# Shaping a nanobody against archease

The starting design is a nanobody that rests all three CDR loops, and some framework, against a helix and neighbouring loops of bacterial archease.

Target: MKKFETLDISGDVGLKVWAQELGELFENAALGMFELITNTDAVSEKEEKEIAIEASDNDSLLVRWLNELIFYFDTYGFIGKRFNVNIEDKKLKAKVFGATFDPESNESRLLVKAATYHMLSLKKTDSLWEATVIFDI

Starting nanobody: QVQLQESGGGLVQAGGSLRLSCAASGSISSILYIGWYRQAPGKEREFVAAIFPGDNTTYRDSVKGRFTISRDNAKNTVYLQMNSLKPEDTAVYYCAAVRRGSSLRPDYWGQGTQVTVSS

Structure prediction before any mutation:
Amino acid sequence: MKKFETLDISGDVGLKVWAQELGELFENAALGMFELITNTDAVSEKEEKEIAIEASDNDSLLVRWLNELIFYFDTYGFIGKRFNVNIEDKKLKAKVFGATFDPESNESRLLVKAATYHMLSLKKTDSLWEATVIFDI
Amino acid sequence: QVQLQESGGGLVQAGGSLRLSCAASGSISSILYIGWYRQAPGKEREFVAAIFPGDNTTYRDSVKGRFTISRDNAKNTVYLQMNSLKPEDTAVYYCAAVRRGSSLRPDYWGQGTQVTVSS
């Protein structure tokens, strides 16, 4: 099953994301976002970050999740490669494995400023979760 | 609108040490990270080290364990401590800054400072 794909809509950059479980959807969204920044295949798993957040609904939780990861990139240069996301009752706990962006070995693609509410969609159809998220570049 | 000024270069014997400084001024809140690059005669400019706002660092493999990048936020200055210098470290060293909201390639460069390591 396809995990994510890049969207280019009227000059906006975003992701379409799929998964069978909600936690997996958040993992696929995070990986897709970091693929916009660099080639994640070249990123090692030398570092670990723990993230705990909550929100009033799953849509807001997704935006907060991606923006927390952007904060870690802006502050530490951290690129996430592997994700363990557990969501219960609009509370998210995650372990993120990755490395500090290395200008020598990591490809320079896009800088992502923020995940936005623009055209934000998160829904479950039958047993498949899907989301659309647009980024501010 | 970001200015970078390097200092601290010079001539040193192999095995010696130098400390380079990069003073940043202007719109420094727009900077994502500051790094050091170097260019030897007849070669392409290459990455040496970088430091992010939260003090995470990354280094070119050939300088790991010998060079240390650090900063003094009160002085808006980034340092490169270069120990156990080798003749192959001879180059012009450039301070460079990557700004938020564009690409991950340097937007601003200093004028460069010469480092010469004699055998």

Numbering runs sequentially along each chain, and residues belong to the nanobody unless marked as the target's. In CDR1, Leu32 lies against target Phe73, Asp74 and Leu111. CDR2 covers the helix end at target Thr75 and Tyr76. In CDR3, Arg100 pairs with target Asp74, while Leu104 nestles against target Phe73, Phe101 and Leu111.

All structures, and all verdicts on whether binding rises, falls or holds, are computed rather than measured. Each mutant is built from and compared with the working design, the best so far.

## CDR2 and the helix end

What happens with Phe52Tyr and Gly54Met together?

Result: The mutant ranks lower and is set aside. Phe52 lay against target Tyr76, Gly77, Thr100 and Phe101, and Gly54 shared a backbone hydrogen bond with target Thr75. The mutant cannot be placed reliably, so its contacts are unknown.

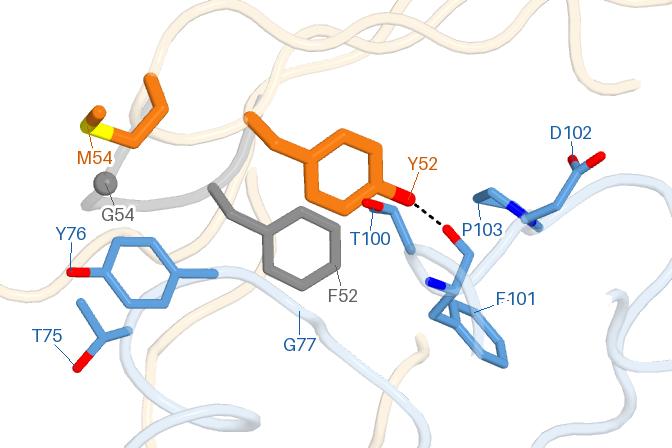
Phe52Tyr and Gly54Met near target Thr75, Tyr76 and Phe101, with old side chains gray, new ones orange and target residues blue. In every panel, a dashed line is a polar contact in that particular model; the text goes by what most predictions agree on, which may be fewer bonds.

How about Pro53Arg, paired with Gly101Ser in CDR3?

Result: Predicted binding is improved, and both replacements are kept. Before and after, position 53 only grazes target Asp74 and Thr75, and position 101 target Leu111, so the contacts do not explain the gain.

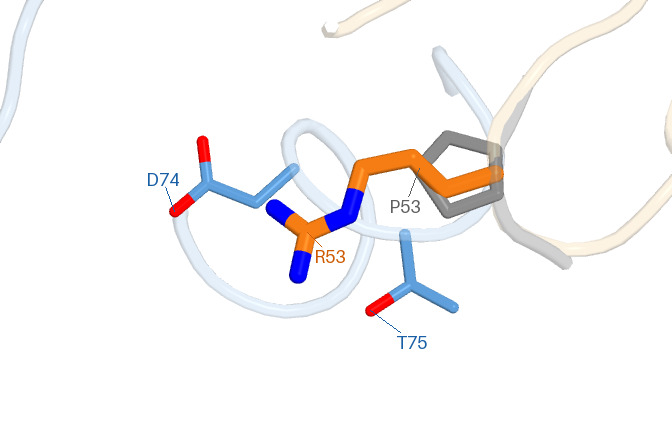
Pro53Arg beside target Asp74 and Thr75.

What does Phe52Trp do alone?

Result: It ranks far higher and joins the working design. Tryptophan retains target Tyr76, Gly77 and Phe101 and reaches target Phe73, while target Thr100 now meets the nanobody's Thr58 instead. The larger ring probably fills this aromatic patch more completely.

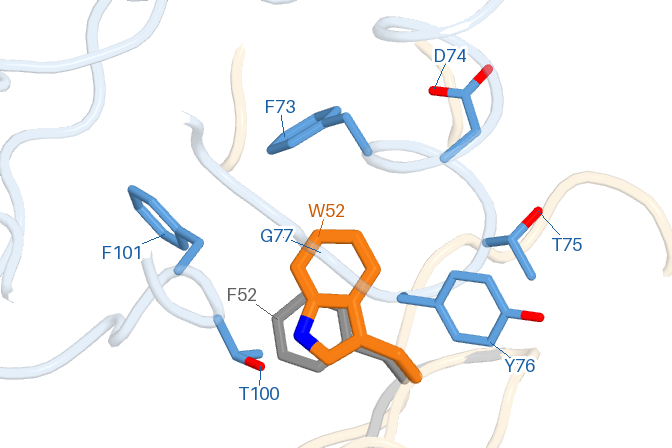
Phe52Trp among target Phe73, Tyr76, Gly77 and Phe101.

## Across the CDR loops

Suppose all three loops change, through Leu32Lys, Gly54Val and Ser103Leu?

Result: The combination is predicted to be very harmful, and no dependable binding geometry emerges. Leu32 had touched target Asp74 and Leu111, Gly54 had bonded to target Thr75, and Ser103 had little contact. This mutant cannot apportion the blame.

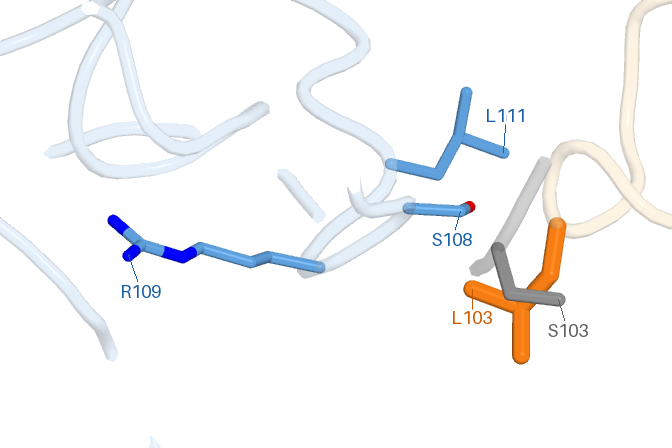
Ser103Leu near target Ser108, Arg109 and Leu111.

Where do Trp52Leu, Gly54Leu and Tyr59Thr lead?

Result: This mutant ranks far worse, with no trustworthy placement. Tyr59 only skimmed target Glu104, so losing the large ring and crowding the glycine site are the likelier causes.

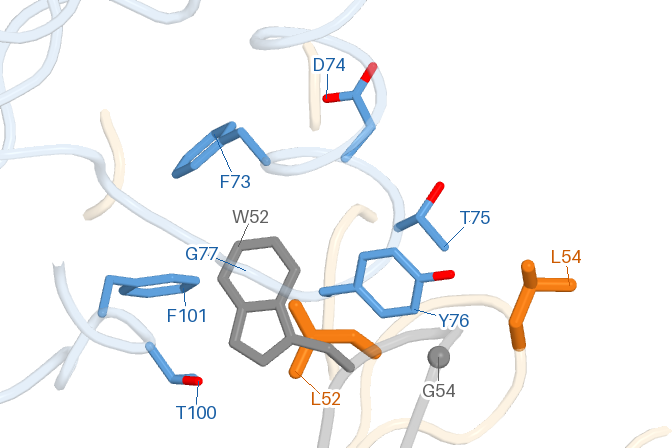
Trp52Leu and Gly54Leu near target Phe73, Thr75 and Tyr76.

Does Thr58Val, exchanging a hydroxyl for a methyl, matter?

Result: Predicted binding is essentially unchanged, and Thr58 stays. Either side chain rests on target Thr100, suggesting that the hydroxyl adds little. A new contact between Arg53 and target Thr75 brings no evident benefit.

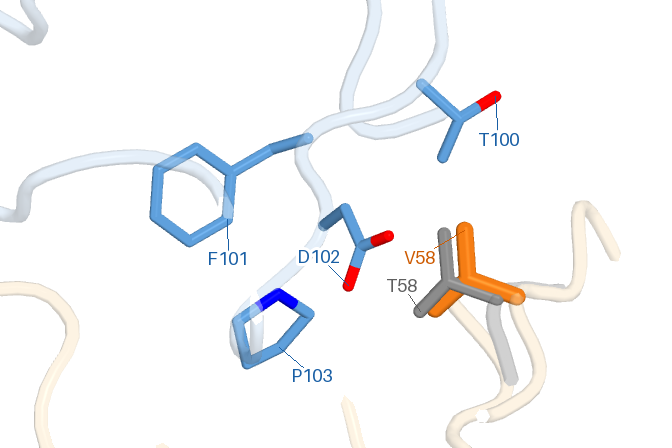
Thr58Val beside target Thr100 and Asp102.

What follows from Val98Leu, Ser102Ala and Ser103Thr in CDR3?

Result: The trio is predicted to be helpful and is carried forward. Where Ser102 hardly met the target, Ala102 makes a backbone hydrogen bond with target Leu111. Position 98 still has no steady contact, and position 103 remains peripheral. Leu104 gains packing against target Ile37 and Ser108 but loses its hydrogen bond to the latter, and Tyr33 leaves target Pro103. Better backbone pairing may explain the gain, though no replacement is isolated.

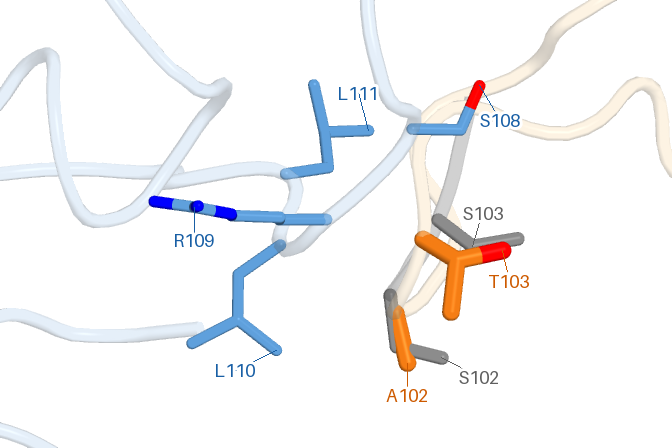
Ser102Ala and Ser103Thr along target Ser108 to Leu111.

## The CDR2 turn at target Thr75

How does the turn respond to Trp52Met, Arg53His and Gly54Gln?

Result: Predicted binding is sharply reduced, and the complex is too uncertain to interpret. In the working design, both Arg53 and Gly54 now make backbone hydrogen bonds with target Thr75. The replacements may disturb these as well as removing the aromatic ring.

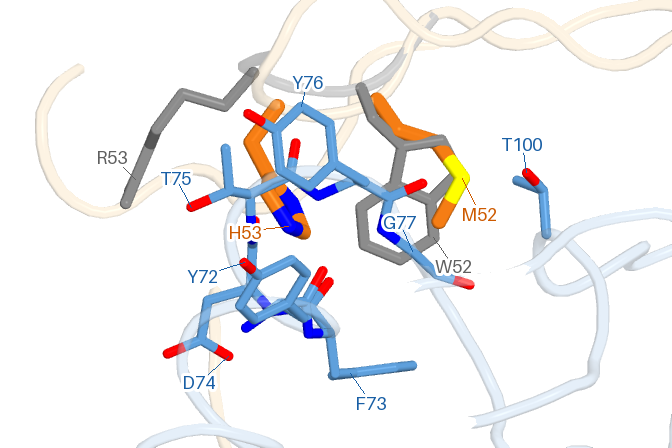
Trp52Met and Arg53His, overlaid on the working design's pose, near target Phe73, Thr75 and Tyr76.

What if Trp52Phe, Arg53Pro and Ser101Gly restore three original residues?

Result: The mutant ranks far lower. Position 52 gives up target Phe73, and proline, which lacks a backbone NH, loses the bond to target Thr75. Position 101 stays marginal. This agrees with the earlier gains from the opposite replacements.

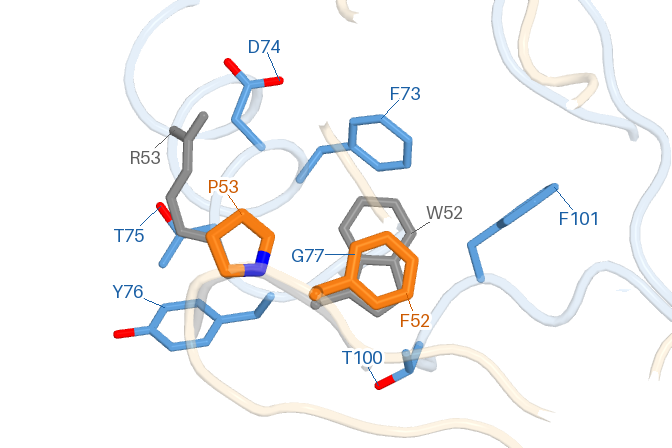
Trp52Phe and Arg53Pro near target Phe73, Thr75 and Phe101.

And Arg53Tyr with Gly54Glu, leaving Trp52 in place?

Result: The pair is predicted to be strongly harmful. Tyr53 touches target Thr75 but loses the backbone bond. Glu54 keeps its own and adds contact with target Thr75 and Tyr76. The lost bond, or a more negative loop near target Asp74, may outweigh that packing.

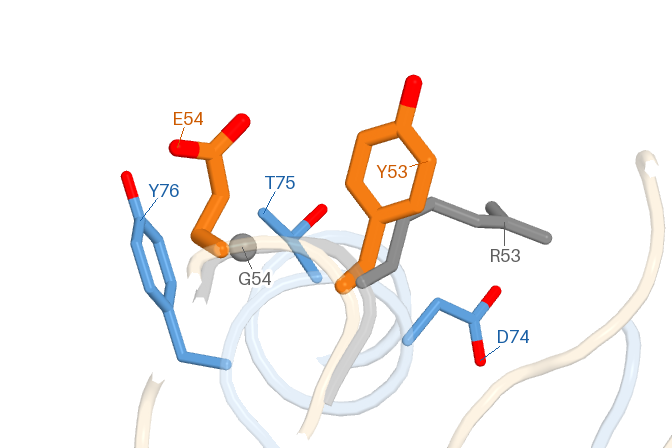
Arg53Tyr and Gly54Glu beside target Asp74, Thr75 and Tyr76.

## CDR3 and the loop around target Leu111

What comes of Ser101Ala and Leu104Asn?

Result: Predicted binding is reduced. Position 101 still only brushes target Leu111. Asn104 makes hydrogen bonds to target Ile37, Ser108 and Arg109, but loses leucine's packing against target Ile37, Phe73, Phe101 and Leu110. Polar bonds apparently do not repay the lost hydrophobic contact.

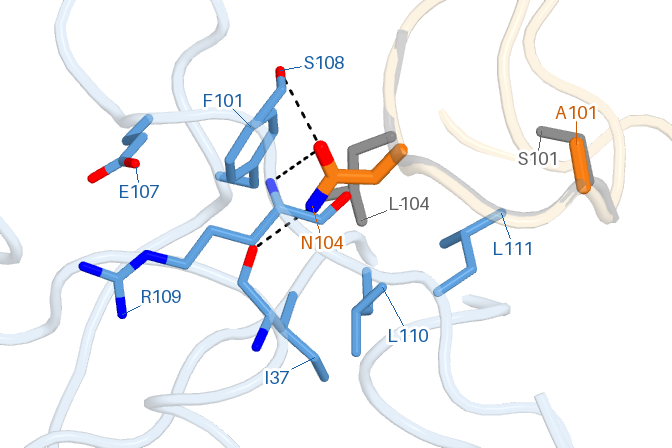
Ser101Ala and Leu104Asn near target Ile37, Phe101, Ser108 and Leu111.

How do Asn56Thr, Arg100Lys and Thr103Trp fare?

Result: This mutant ranks better and becomes the working design. Trp103 lies against target Arg109 and Leu110, which threonine scarcely reached. Lys100 preserves the salt bridge to target Asp74, and its hydrogen bond shifts from the target's Lys113 backbone to that of Val112. Thr56 retains the bond to target Tyr76. Phe47 loses target Glu104, and Leu104 loses target Ile37. The added tryptophan surface is a plausible contributor, but the three share the credit.

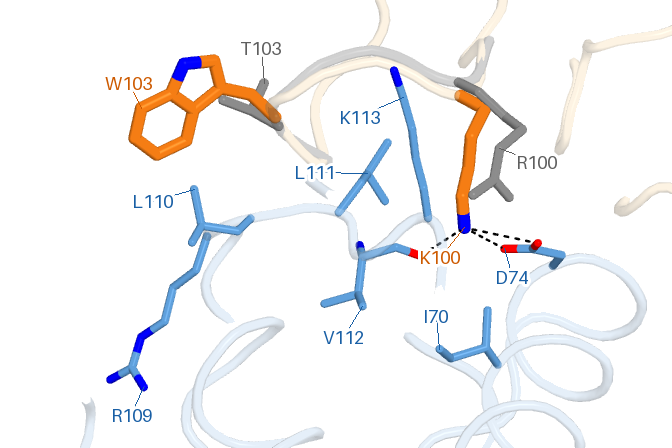
Arg100Lys and Thr103Trp near target Asp74 and Arg109 to Lys113.

What should we expect from Leu32Glu, Thr58Tyr and Lys100Tyr?

Result: The mutant ranks much worse and has no reliable docked arrangement. It removes the positive partner of target Asp74 and puts an acid where leucine touched that same residue, so repulsion is plausible. Tyrosine may also crowd the place where Thr58 met target Asp102.

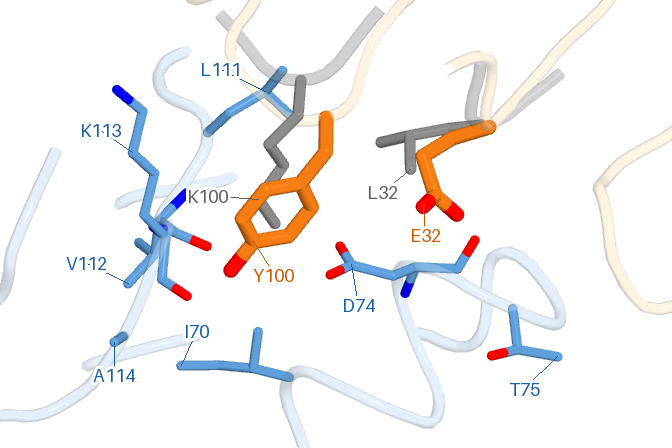
Leu32Glu and Lys100Tyr, overlaid on the working design's pose, near target Asp74, Leu111 and Lys113.

What about Arg53Asn, Thr58Phe and Leu104Tyr?

Result: Predicted binding is greatly reduced, and the nanobody's position is unresolved. Leu104 fitted against target Phe73, Phe101 and Leu111, where tyrosine may be too large or polar. The replacements facing target Thr75 and Asp102 could also contribute.

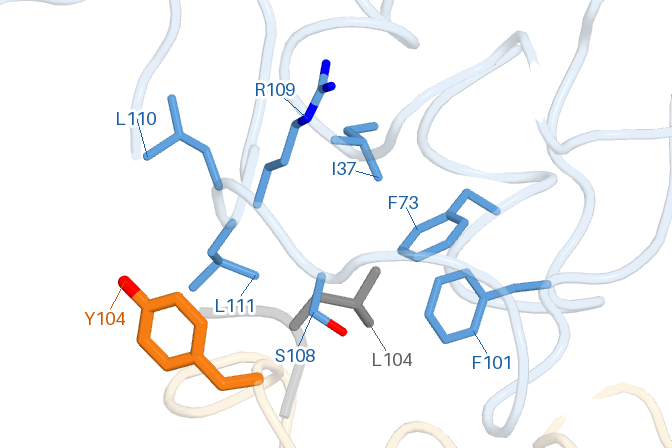
Leu104Tyr among target Phe73, Phe101 and Leu111.

## CDR2 beside target Tyr76

What does Gly54Val do by itself?

Result: It is predicted to be very harmful. Valine touches target Thr75 and Tyr76, but positions 53 and 54 lose their backbone bonds to the former, and Thr56 its bond to the latter. Every mutant replacing Gly54 ranks lower, suggesting that the turn needs glycine's small size or flexibility.

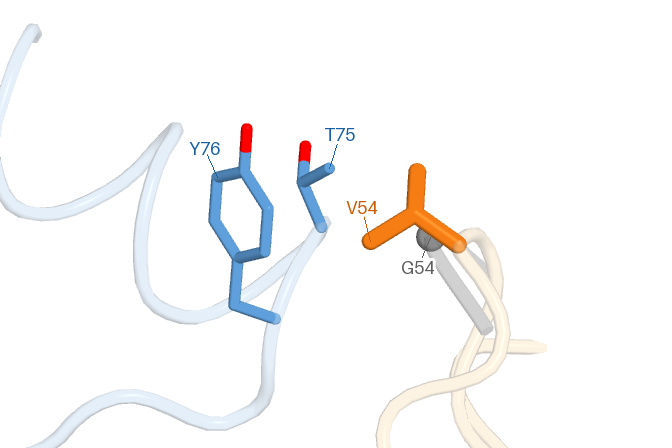
Gly54Val beside target Thr75 and Tyr76.

What if Trp52Asn and Thr56Trp move the tryptophan along the loop?

Result: The mutant ranks far lower, without a convincing fit. Asparagine probably cannot cover the aromatic patch as Trp52 did, and tryptophan lacks the hydroxyl that Thr56 offered to target Tyr76.

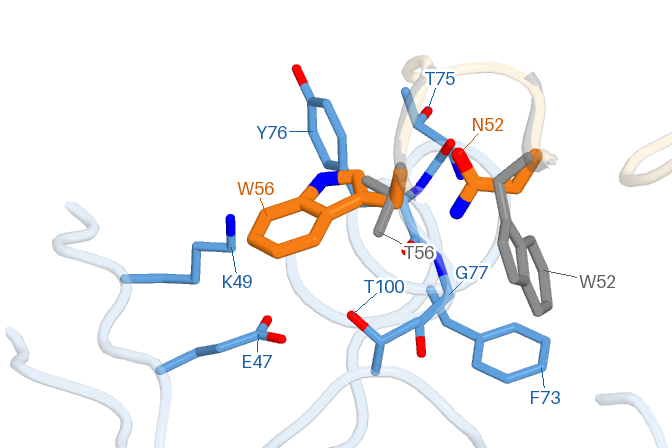
Trp52Asn and Thr56Trp, overlaid on the working design's pose, near target Phe73, Tyr76 and Thr100.

## The whole interface

The best design carries Phe52Trp, Pro53Arg, Asn56Thr, Val98Leu, Arg100Lys, Gly101Ser, Ser102Ala and Ser103Trp. It ranks far above the start, with a confidently predicted interface.

Final nanobody: QVQLQESGGGLVQAGGSLRLSCAASGSISSILYIGWYRQAPGKEREFVAAIWRGDTTTYRDSVKGRFTISRDNAKNTVYLQMNSLKPEDTAVYYCAALRKSAWLRPDYWGQGTQVTVSS

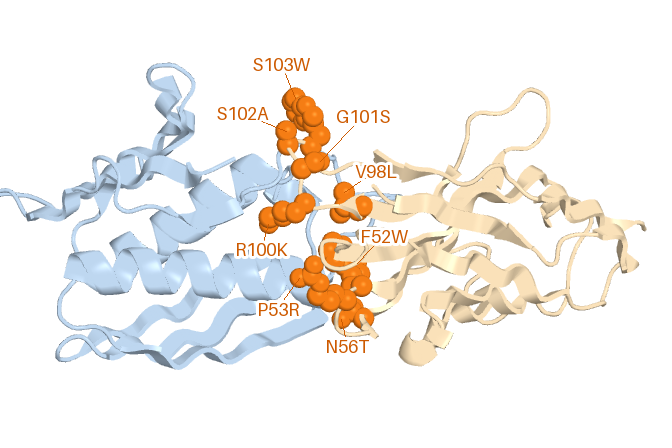
The final complex, with the target pale blue, the nanobody pale orange and side chains that differ from the start as orange spheres.

What does this target want? The predictions favor hydrophobic anchors against target Phe73 and Phe101: tryptophan at 52, the clearest single gain, and leucine at 104. They favor backbone pairing too, from Arg53 and Gly54 to target Thr75 and from Ala102 to target Leu111. Evidence from combined replacements supports leucine at 32, a small hydrogen-bonding residue at 56, a positive charge at 100 facing target Asp74, and tryptophan at 103. Position 58 accepts threonine or valine.

The predictions argue against replacing Gly54 or shrinking Trp52 and, less directly, against polar residues at 104, charges at 32 and large rings at 58. Here, extra contacts seem to be a poor trade when they cost a hydrophobic anchor or the CDR2 backbone bonds.